The target is an archaeal NYN domain-containing protein, with this sequence: MFPGSTLLENLSRYYIGISYLRKVPSNWFEVIQKIRSSKKDIYILQLINLSSFYSFRQLLFSIYNVLSSFEYGFSRLKNPSNELLLVVSGEDQFSRAVERCGVEVGSEAILVLATKDLKSFYETISDLSQRFGGLLYITPPYLDKSMSKAEKQAIENGALIYL

Our starting binder is this nanobody: QVQLVESGGGLVQPGGSLRLSCAASGFTVSQYSLAWFRQAPGKEREGVSWLSAVGGTTTYVDSVKDRFTISRHNANNTVYLQMNMLKPEDTAIYYCAAMPFIIFRRGPEVFQYWGQGTQVTVSS

Predicted starting complex, target first:
């Protein structure tokens, strides 16, 4: 079985945004919880410690695994955002996943957003950009260091190829 | 506070060239997803070119491939679109767009920040 073909099918059904947070601000939890509670169509909204990843490809497959687990009814948790921490960490208990992959104030993080609805996607992007401001951008240092140039290019082009 | 300002549009004959500029403020162009879109009269806004911050990877719609080049200049925080071998069907208002997310759907509806646009007219 090739994850790339299944990934392309499932990812094309969602609006997915990934960003880098250069420093997790002290109000991060309040911001995330408020945004999650204000929009029912948010499927994933999660911060993950940047040091938890070996590659951008791992992140994409983790998102795919979460979406698949909920679509096919084999998720372990009832919240896809929490499930993402489980999958990224490889833990079978959420408290351990938070311990291993959760963020801390001042640390570097990756922010993942997934919605099924375009309006929710745009509104949430705008809300996050307003609340986090200049802390968001798309070039995390660790992902560049751990991937070959060809792998980076394939992942960037994969938004168009869905590998 | 994020602002994008396009310039460099104008009237040009078929086969000619133009260079569009998009001056950015309130963010660093090396750290945002960047794109050019265009909208012809009576048509939907369409994507033209996309530039990833990572590795400088560029993507183009088929109709402009090998004629248009997107680039950025970090020192002056500006995005460019070099347009060569222009055709009447390239006539449109051209818009610069940006956002602080890597995205997998690249239509205009997902981009957060927009310039006001610059008119390009290709006519004899």
């Amino acid at each position: 079985m090739f994850p790339g073909s299944t990934l392309l099918e499932n990812l094309s059904r969602y609006y997915i945004g990934i960003s880098y947070l250069r420093k997790v601000p002290s109000n991060w939890f309040e911001v995330i919880q408020k945004i999650r509670s204000s929009k029912k169509d948010i499927y994933i909204l999660q911060l993950i410690n940047l040091s938890s990843f070996y590659s951008f490809r791992q992140l994409l497959f983790s998102i795919y695994n979460v979406l698949s687990s909920f679509e096919y009814g084999f998720s372990r948790l009832k919240n896809p955002s929490n499930e993402l921490l489980l999958v990224v960490s490889g833990e079978d208990q959420f408290s351990r996943a938070v311990e291993r992959c959760g963020v801390e104030v001042g640390s570097e993080a990756i922010l993942v957003l997934a919605t099924k609805d375009l309006k929710s996607f745009y509104e949430t992007i705008s809300d996050l950009s307003q609340r986090f401001g200049g802390l968001l951008y798309i070039t995390p240092p660790y992902l560049d260091k751990s991937m070959s140039k060809a792998e980076k290019q394939a992942i960037e082009n994969g938004a168009l190829i869905y590998l | 506070q994020v602002q994008l300002v396009e310039s460099g549009g104008g009237l040009v004959q078929p086969g000619g060239s133009l260079r569009l500029s998009c001056a950015a403020s309130g963010f660093t162009v090396s750290q945002y997803s960047l794109a050019w879109f265009r909208q012809a009269p009576g048509k939907e806004r369409e994507g033209v070119s996309w530039l990833s911050a990572v590795g400088g990877t560029t993507t183009y719609v088929d109709s402009v491939k090998d004629r248009f080049t997107i680039s950025r200049h970090n020192a002056n925080n500006t995005v460019y679109l070099q347009m060569n071998m222009l055709k009447p069907e390239d006539t449109a208002i051209y818009y610069c767009a940006a956002m602080p997310f890597i995205i997998f759907r690249r239509g205009p509806e997902v981009f957060q920040y927009w310039g006001q646009g610059t008119q390009v007219t290709v006519s004899s």

Every structure and binding effect here is a computational prediction, and nothing has been measured.

In the first trial, under I102Q/V110D, predicted affinity moves sharply downward. Both positions, numbered sequentially along the chain, lie in the binder's CDR3. Ile102 pairs its backbone with target Ile18 and rests against target Phe56 and Ile138, while Val110 meets target Tyr15 and Phe121. The variant has no reliable pose, perhaps because polar groups must shed water to occupy these greasy patches. The starting design remains our baseline, the best so far.

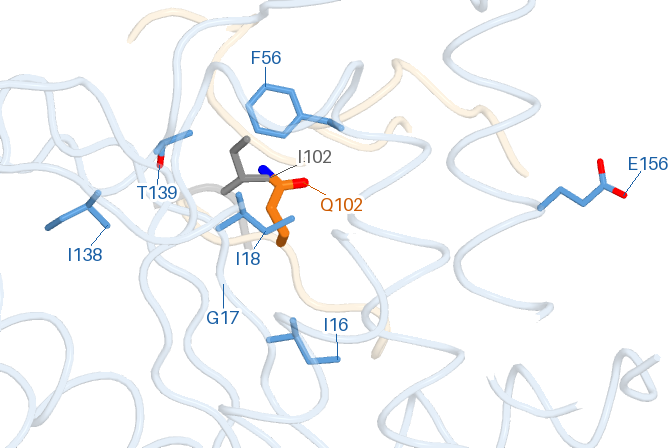
I102Q near target Ile18, Phe56 and Ile138, with the old side chain gray, the new one orange and target residues blue. Each close-up shows one of several predicted models, with close polar atoms joined by dashes; the text goes by what most predictions agree on, which may be fewer bonds.

Modelled binding strength for I103F/F104L seems far lower than for the baseline. Beforehand, CDR3 Ile103 touches target Phe121, and its neighbor Phe104 lies against target Ile16, Ile18 and Leu60. Afterward, the binder's placement is uncertain. Both substitutions are hydrophobic, so shape probably matters, though we cannot separate their effects.

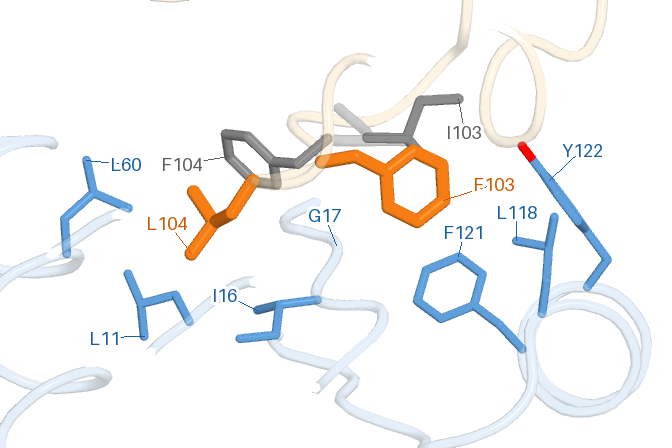
I103F/F104L with target Ile16, Leu60 and Phe121.

S52N/P100H is a predicted loss for binding. In CDR2, neither Ser52 nor Asn52 makes a lasting contact. In CDR3, Pro100 has a backbone hydrogen bond to target Ser19 and leans on target Leu136, whereas His100 meets target Ile138 in a shifted pose. New contacts appear, including backbone pairing between binder Ile103 and target Ile16, but others go, including that between binder Gln31 and target Ile138. Apparently the exchange does not pay.

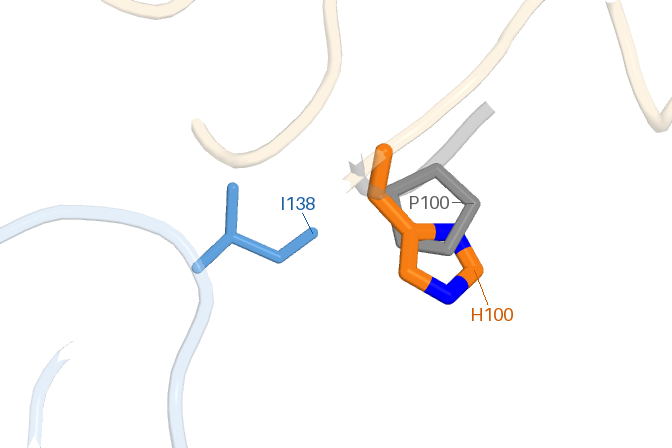
P100H beside target Ile138, with the old binder overlaid on the new pose.

Next, F104I/F111W leads to a predicted affinity gain. Binder Ile104 keeps target Ile16 but trades Ile18 and Leu60 for Leu11 and Ser12 on a target helix. Binder residue 111 only grazes target Tyr122 either way, and binder Arg105 loses its hydrogen bond to the backbone of target Ser12. Isoleucine, branching close to the backbone, may fit better against that helix, although the tryptophan could also contribute. We carry both substitutions forward.

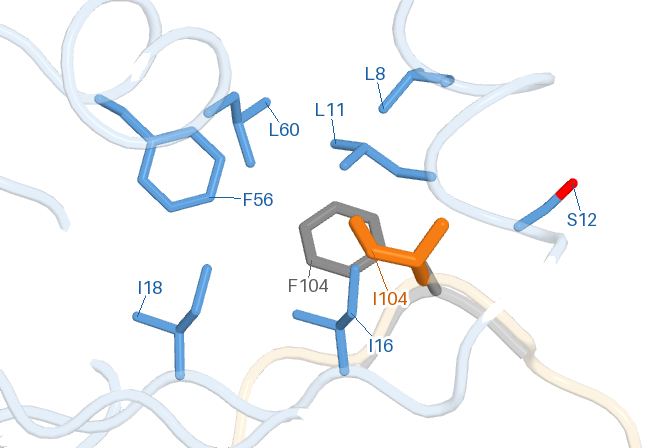
F104I among target Leu11, Ser12, Ile16, Ile18 and Leu60.

I103W, compared with this new baseline, is predicted to reduce affinity greatly. Binder Ile103 sits against target Phe121, and with tryptophan no convincing complex emerges. A large, rigid ring may not fit here, which would also be consistent with the earlier trial containing I103F.

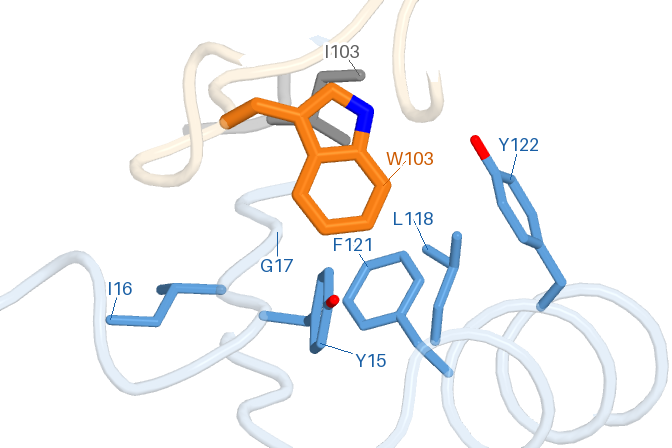
I103W near target Tyr15, Leu118 and Phe121.

We build S33Q/R105P from the baseline, and it is computed to be much the weaker binder. CDR1 Ser33 merely brushes target Ile138, but CDR3 Arg105 lies along target Ser12, Tyr14 and Tyr15, hydrogen bonding to Tyr15. Proline cannot donate that bond and constrains the loop. That is a plausible cause, but we have two substitutions and no dependable pose.

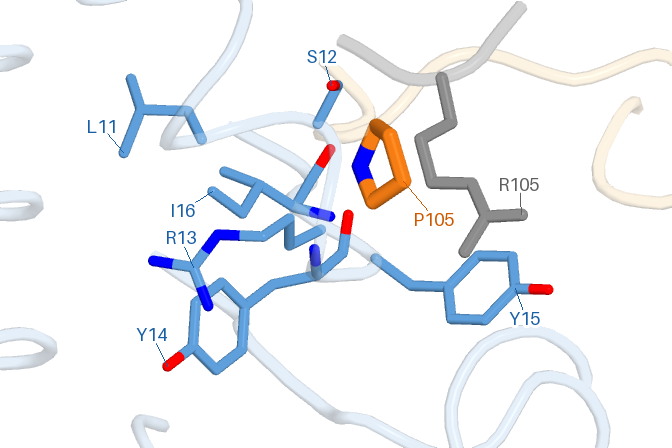
R105P overlaid on the earlier pose, near target Ser12, Tyr14 and Tyr15.

Under P100F, expected affinity falls steeply. This time binder Pro100, which contacts target Ser19 and Leu136, changes alone, and the variant cannot be placed with confidence. Proline's compact ring may hold CDR3 in shape where phenylalanine would loosen or crowd it.

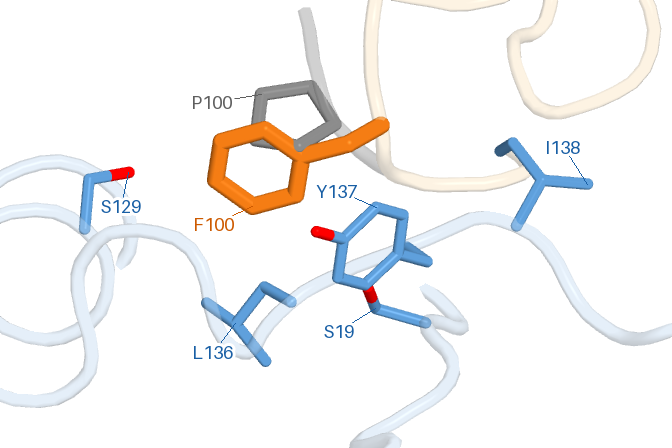
P100F with target Ser19, Leu136 and Ile138.

Predicted binding for F101Y/E109M looks far weaker than the baseline's. CDR3 Phe101 nestles between the target strand at Gly17 to Ser19 and target Ile125, Leu128 and Leu136, while binder Glu109 touches target Leu118. The variant's pose is unresolved. Burying a tyrosine hydroxyl among those nonpolar side chains could be costly, though the methionine may share the blame.

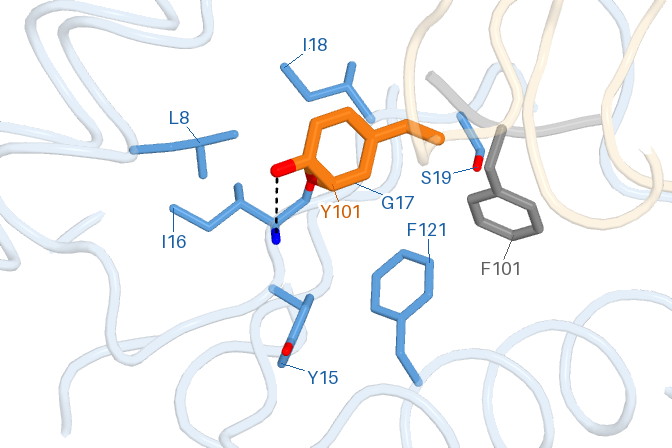
F101Y near target Gly17, Ile18, Ser19 and Phe121.

I104L is a large loss for computed binding. Binder Leu104 keeps target Ile16 but leaves Leu11 and Ser12 for target Leu60, which the original phenylalanine also touches. Binder Val110 loses target Phe121 as well. Notice that we have only moved a methyl branch, which suggests that this spot rewards isoleucine's particular shape.

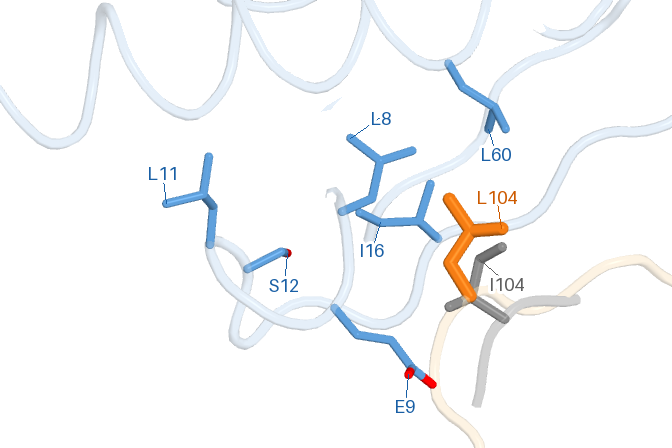
I104L among target Leu11, Ser12, Ile16 and Leu60.

I102T brings a heavy predicted loss of affinity. Binder Ile102 pairs with the backbone of target Ile18 and fits against target Ile18, Phe56 and Ile138, and the variant yields no trustworthy pose. Threonine branches similarly and could in principle keep the backbone bond, so its smaller, more polar side chain is the likely problem.

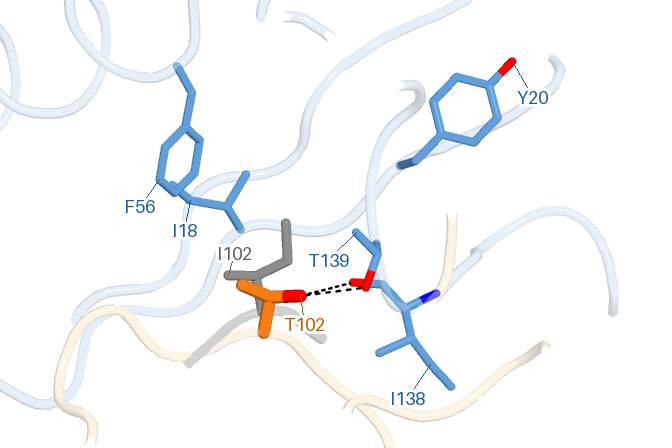
I102T with target Ile18, Phe56 and Ile138.

Against the baseline, P100T/R105K is predicted to weaken binding severely. Binder Pro100 contacts target Ser19 and Leu136, and binder Arg105 hydrogen bonds to target Tyr15, but where their replacements sit is unclear. Lysine keeps the charge without arginine's flat guanidinium group, and threonine lacks proline's rigidity. Either could matter.

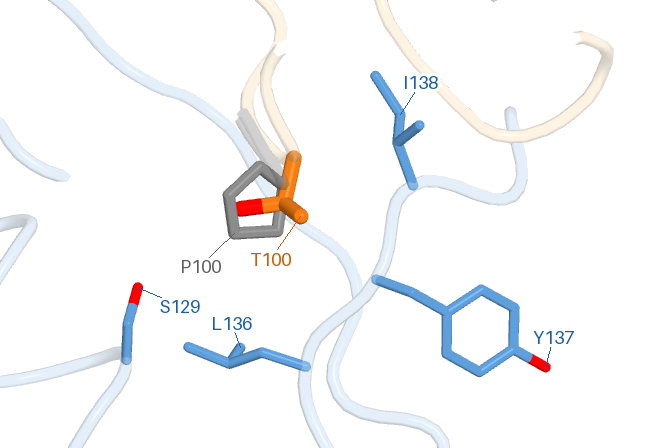
P100T near target Ser129, Leu136 and Ile138.

G55H/T58D, built from the same baseline, is modelled as the stronger binder. Both sites are in CDR2. Gly55 has no persistent contact, His55 just reaches target Leu8, and binder residue 58 has no stable target partner before or after. These contacts do not really explain the gain. Both substitutions join the baseline.

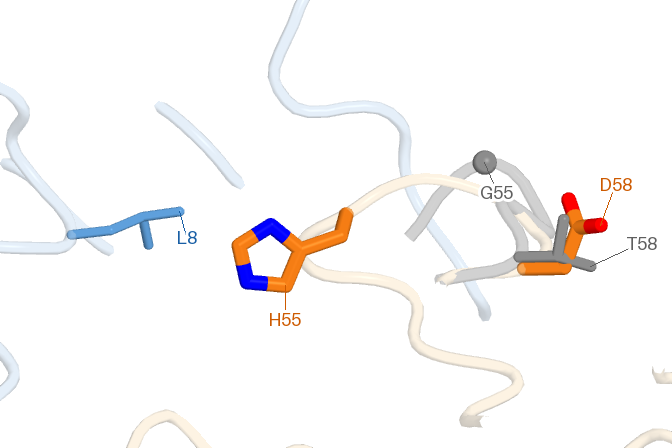
G55H/T58D and target Leu8, with the old binder overlaid on the new pose.

Under H55Y/I102Q, computed affinity moves far downward, and no credible pose remains. Binder His55 has only its light touch on target Leu8, whereas binder Ile102 engages target Ile18, Phe56 and Ile138. Given I102T, a polar residue at 102 is the natural suspect, although the tyrosine is not tested alone.

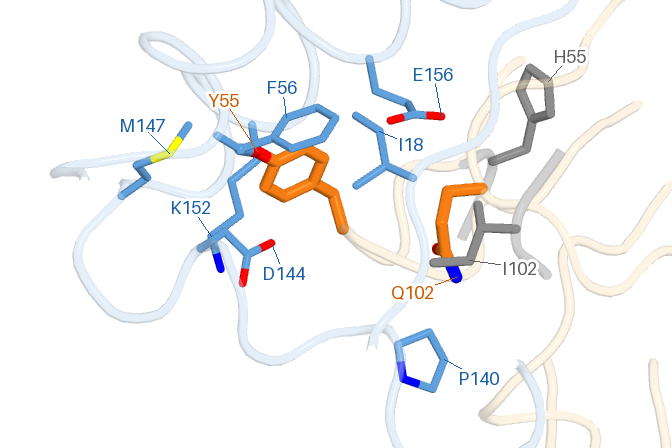
H55Y/I102Q with target Ile18, Phe56 and Pro140.

Expected binding strength for Q31F/A53Y is far below the baseline's. CDR1 Gln31 hydrogen bonds to target Arg22, rests on target Tyr137 and pairs backbones with target Ile138. CDR2 Ala53 sits against target Pro140. We have no reliable structure for the variant, but phenylalanine lacks glutamine's hydrogen-bonding amide, and tyrosine may crowd the target loop.

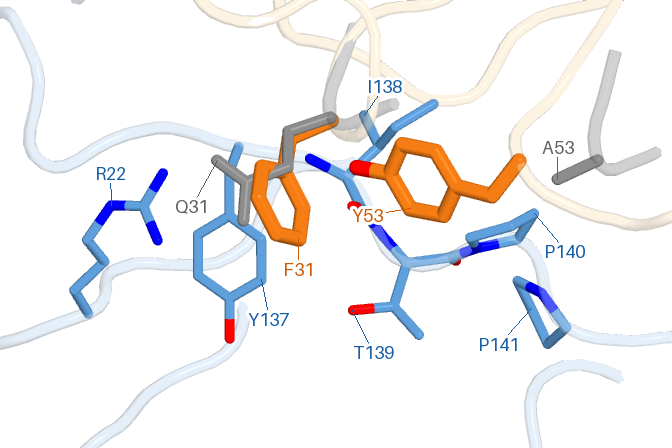
Q31F/A53Y overlaid on the earlier pose, near target Arg22, Tyr137 and Pro140.

I104Y/Y113G is a large loss for modelled binding. In CDR3, Ile104 fits against target Leu11, Ser12 and Ile16, while Tyr113 only skims target Ser129. The variant's contacts are too uncertain to read. Tyrosine may be too bulky or polar for position 104, though glycine at 113 could also loosen the base of the loop.

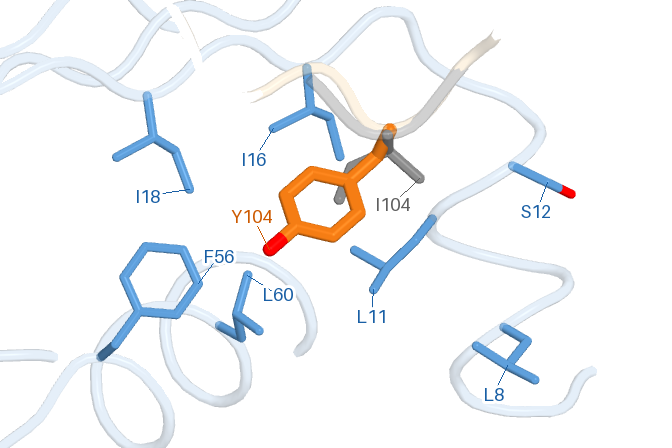
I104Y among target Leu11, Ser12, Ile16 and Leu60.

A53T gives a predicted gain in affinity. The contact between binder Ala53 and target Pro140 gives way to a glancing one between Thr53 and target Pro141. A modestly larger side chain might help seat CDR2 along this loop, but so faint a contact leaves the reason open. Thr53 enters the baseline.

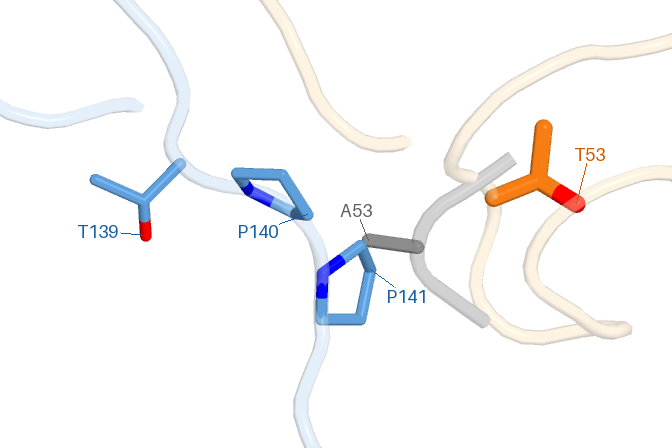
A53T beside target Thr139, Pro140 and Pro141.

F101I/R105E is predicted to reduce affinity greatly, with no well-defined pose. In the baseline, binder Phe101 spans target Gly17, Ser19, Ile125, Leu128 and Leu136, and binder Arg105 contacts target Ser12 and hydrogen bonds to target Tyr15. Isoleucine may underfill the ring's space, while glutamate is shorter than arginine and opposite in charge. We cannot tell which matters more.

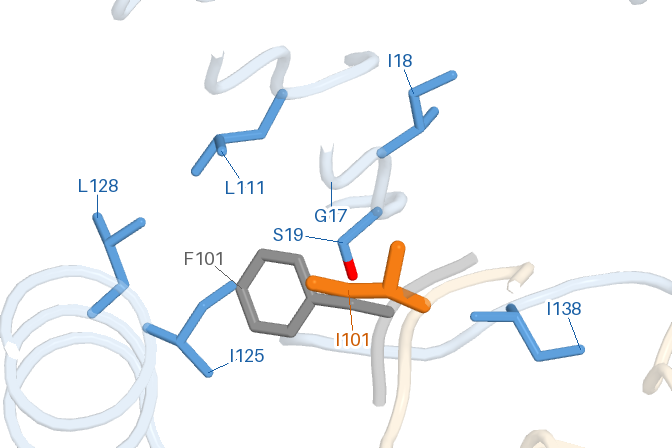
F101I overlaid on the earlier pose, near target Gly17, Ser19, Ile125 and Leu128.

The best design overall carries A53T/G55H/T58D/F104I/F111W and is predicted to bind far better than the start, with a confidently modelled interface. Here is its sequence: QVQLVESGGGLVQPGGSLRLSCAASGFTVSQYSLAWFRQAPGKEREGVSWLSTVHGTDTYVDSVKDRFTISRHNANNTVYLQMNMLKPEDTAIYYCAAMPFIIIRRGPEVWQYWGQGTQVTVSS

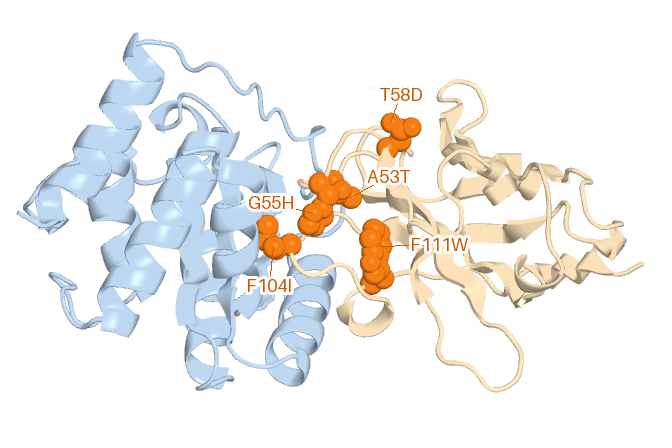
The final complex, with the target pale blue, the binder pale orange and side chains that differ from the start as orange spheres.

So what does this target want? The predictions favor a hydrophobic stretch of CDR3 laid along the target strand around Ile18. That means proline at binder position 100, a nonpolar aromatic ring at 101, and isoleucine at 102, 103 and 104, with 102 supplying the backbone pairing. Around this core, they favor keeping binder Arg105 and Val110 against target Tyr15, and binder Gln31 bonded to target Arg22 and Ile138, although none of those three is tested alone.

The predictions argue against polar residues at 102, bulky rings at 100 or 103, and even leucine in place of isoleucine at 104. There appears to be more room for improvement in CDR2, at the edge of the interface, where Thr53 and the His55/Asp58 pair raise computed affinity despite making little contact.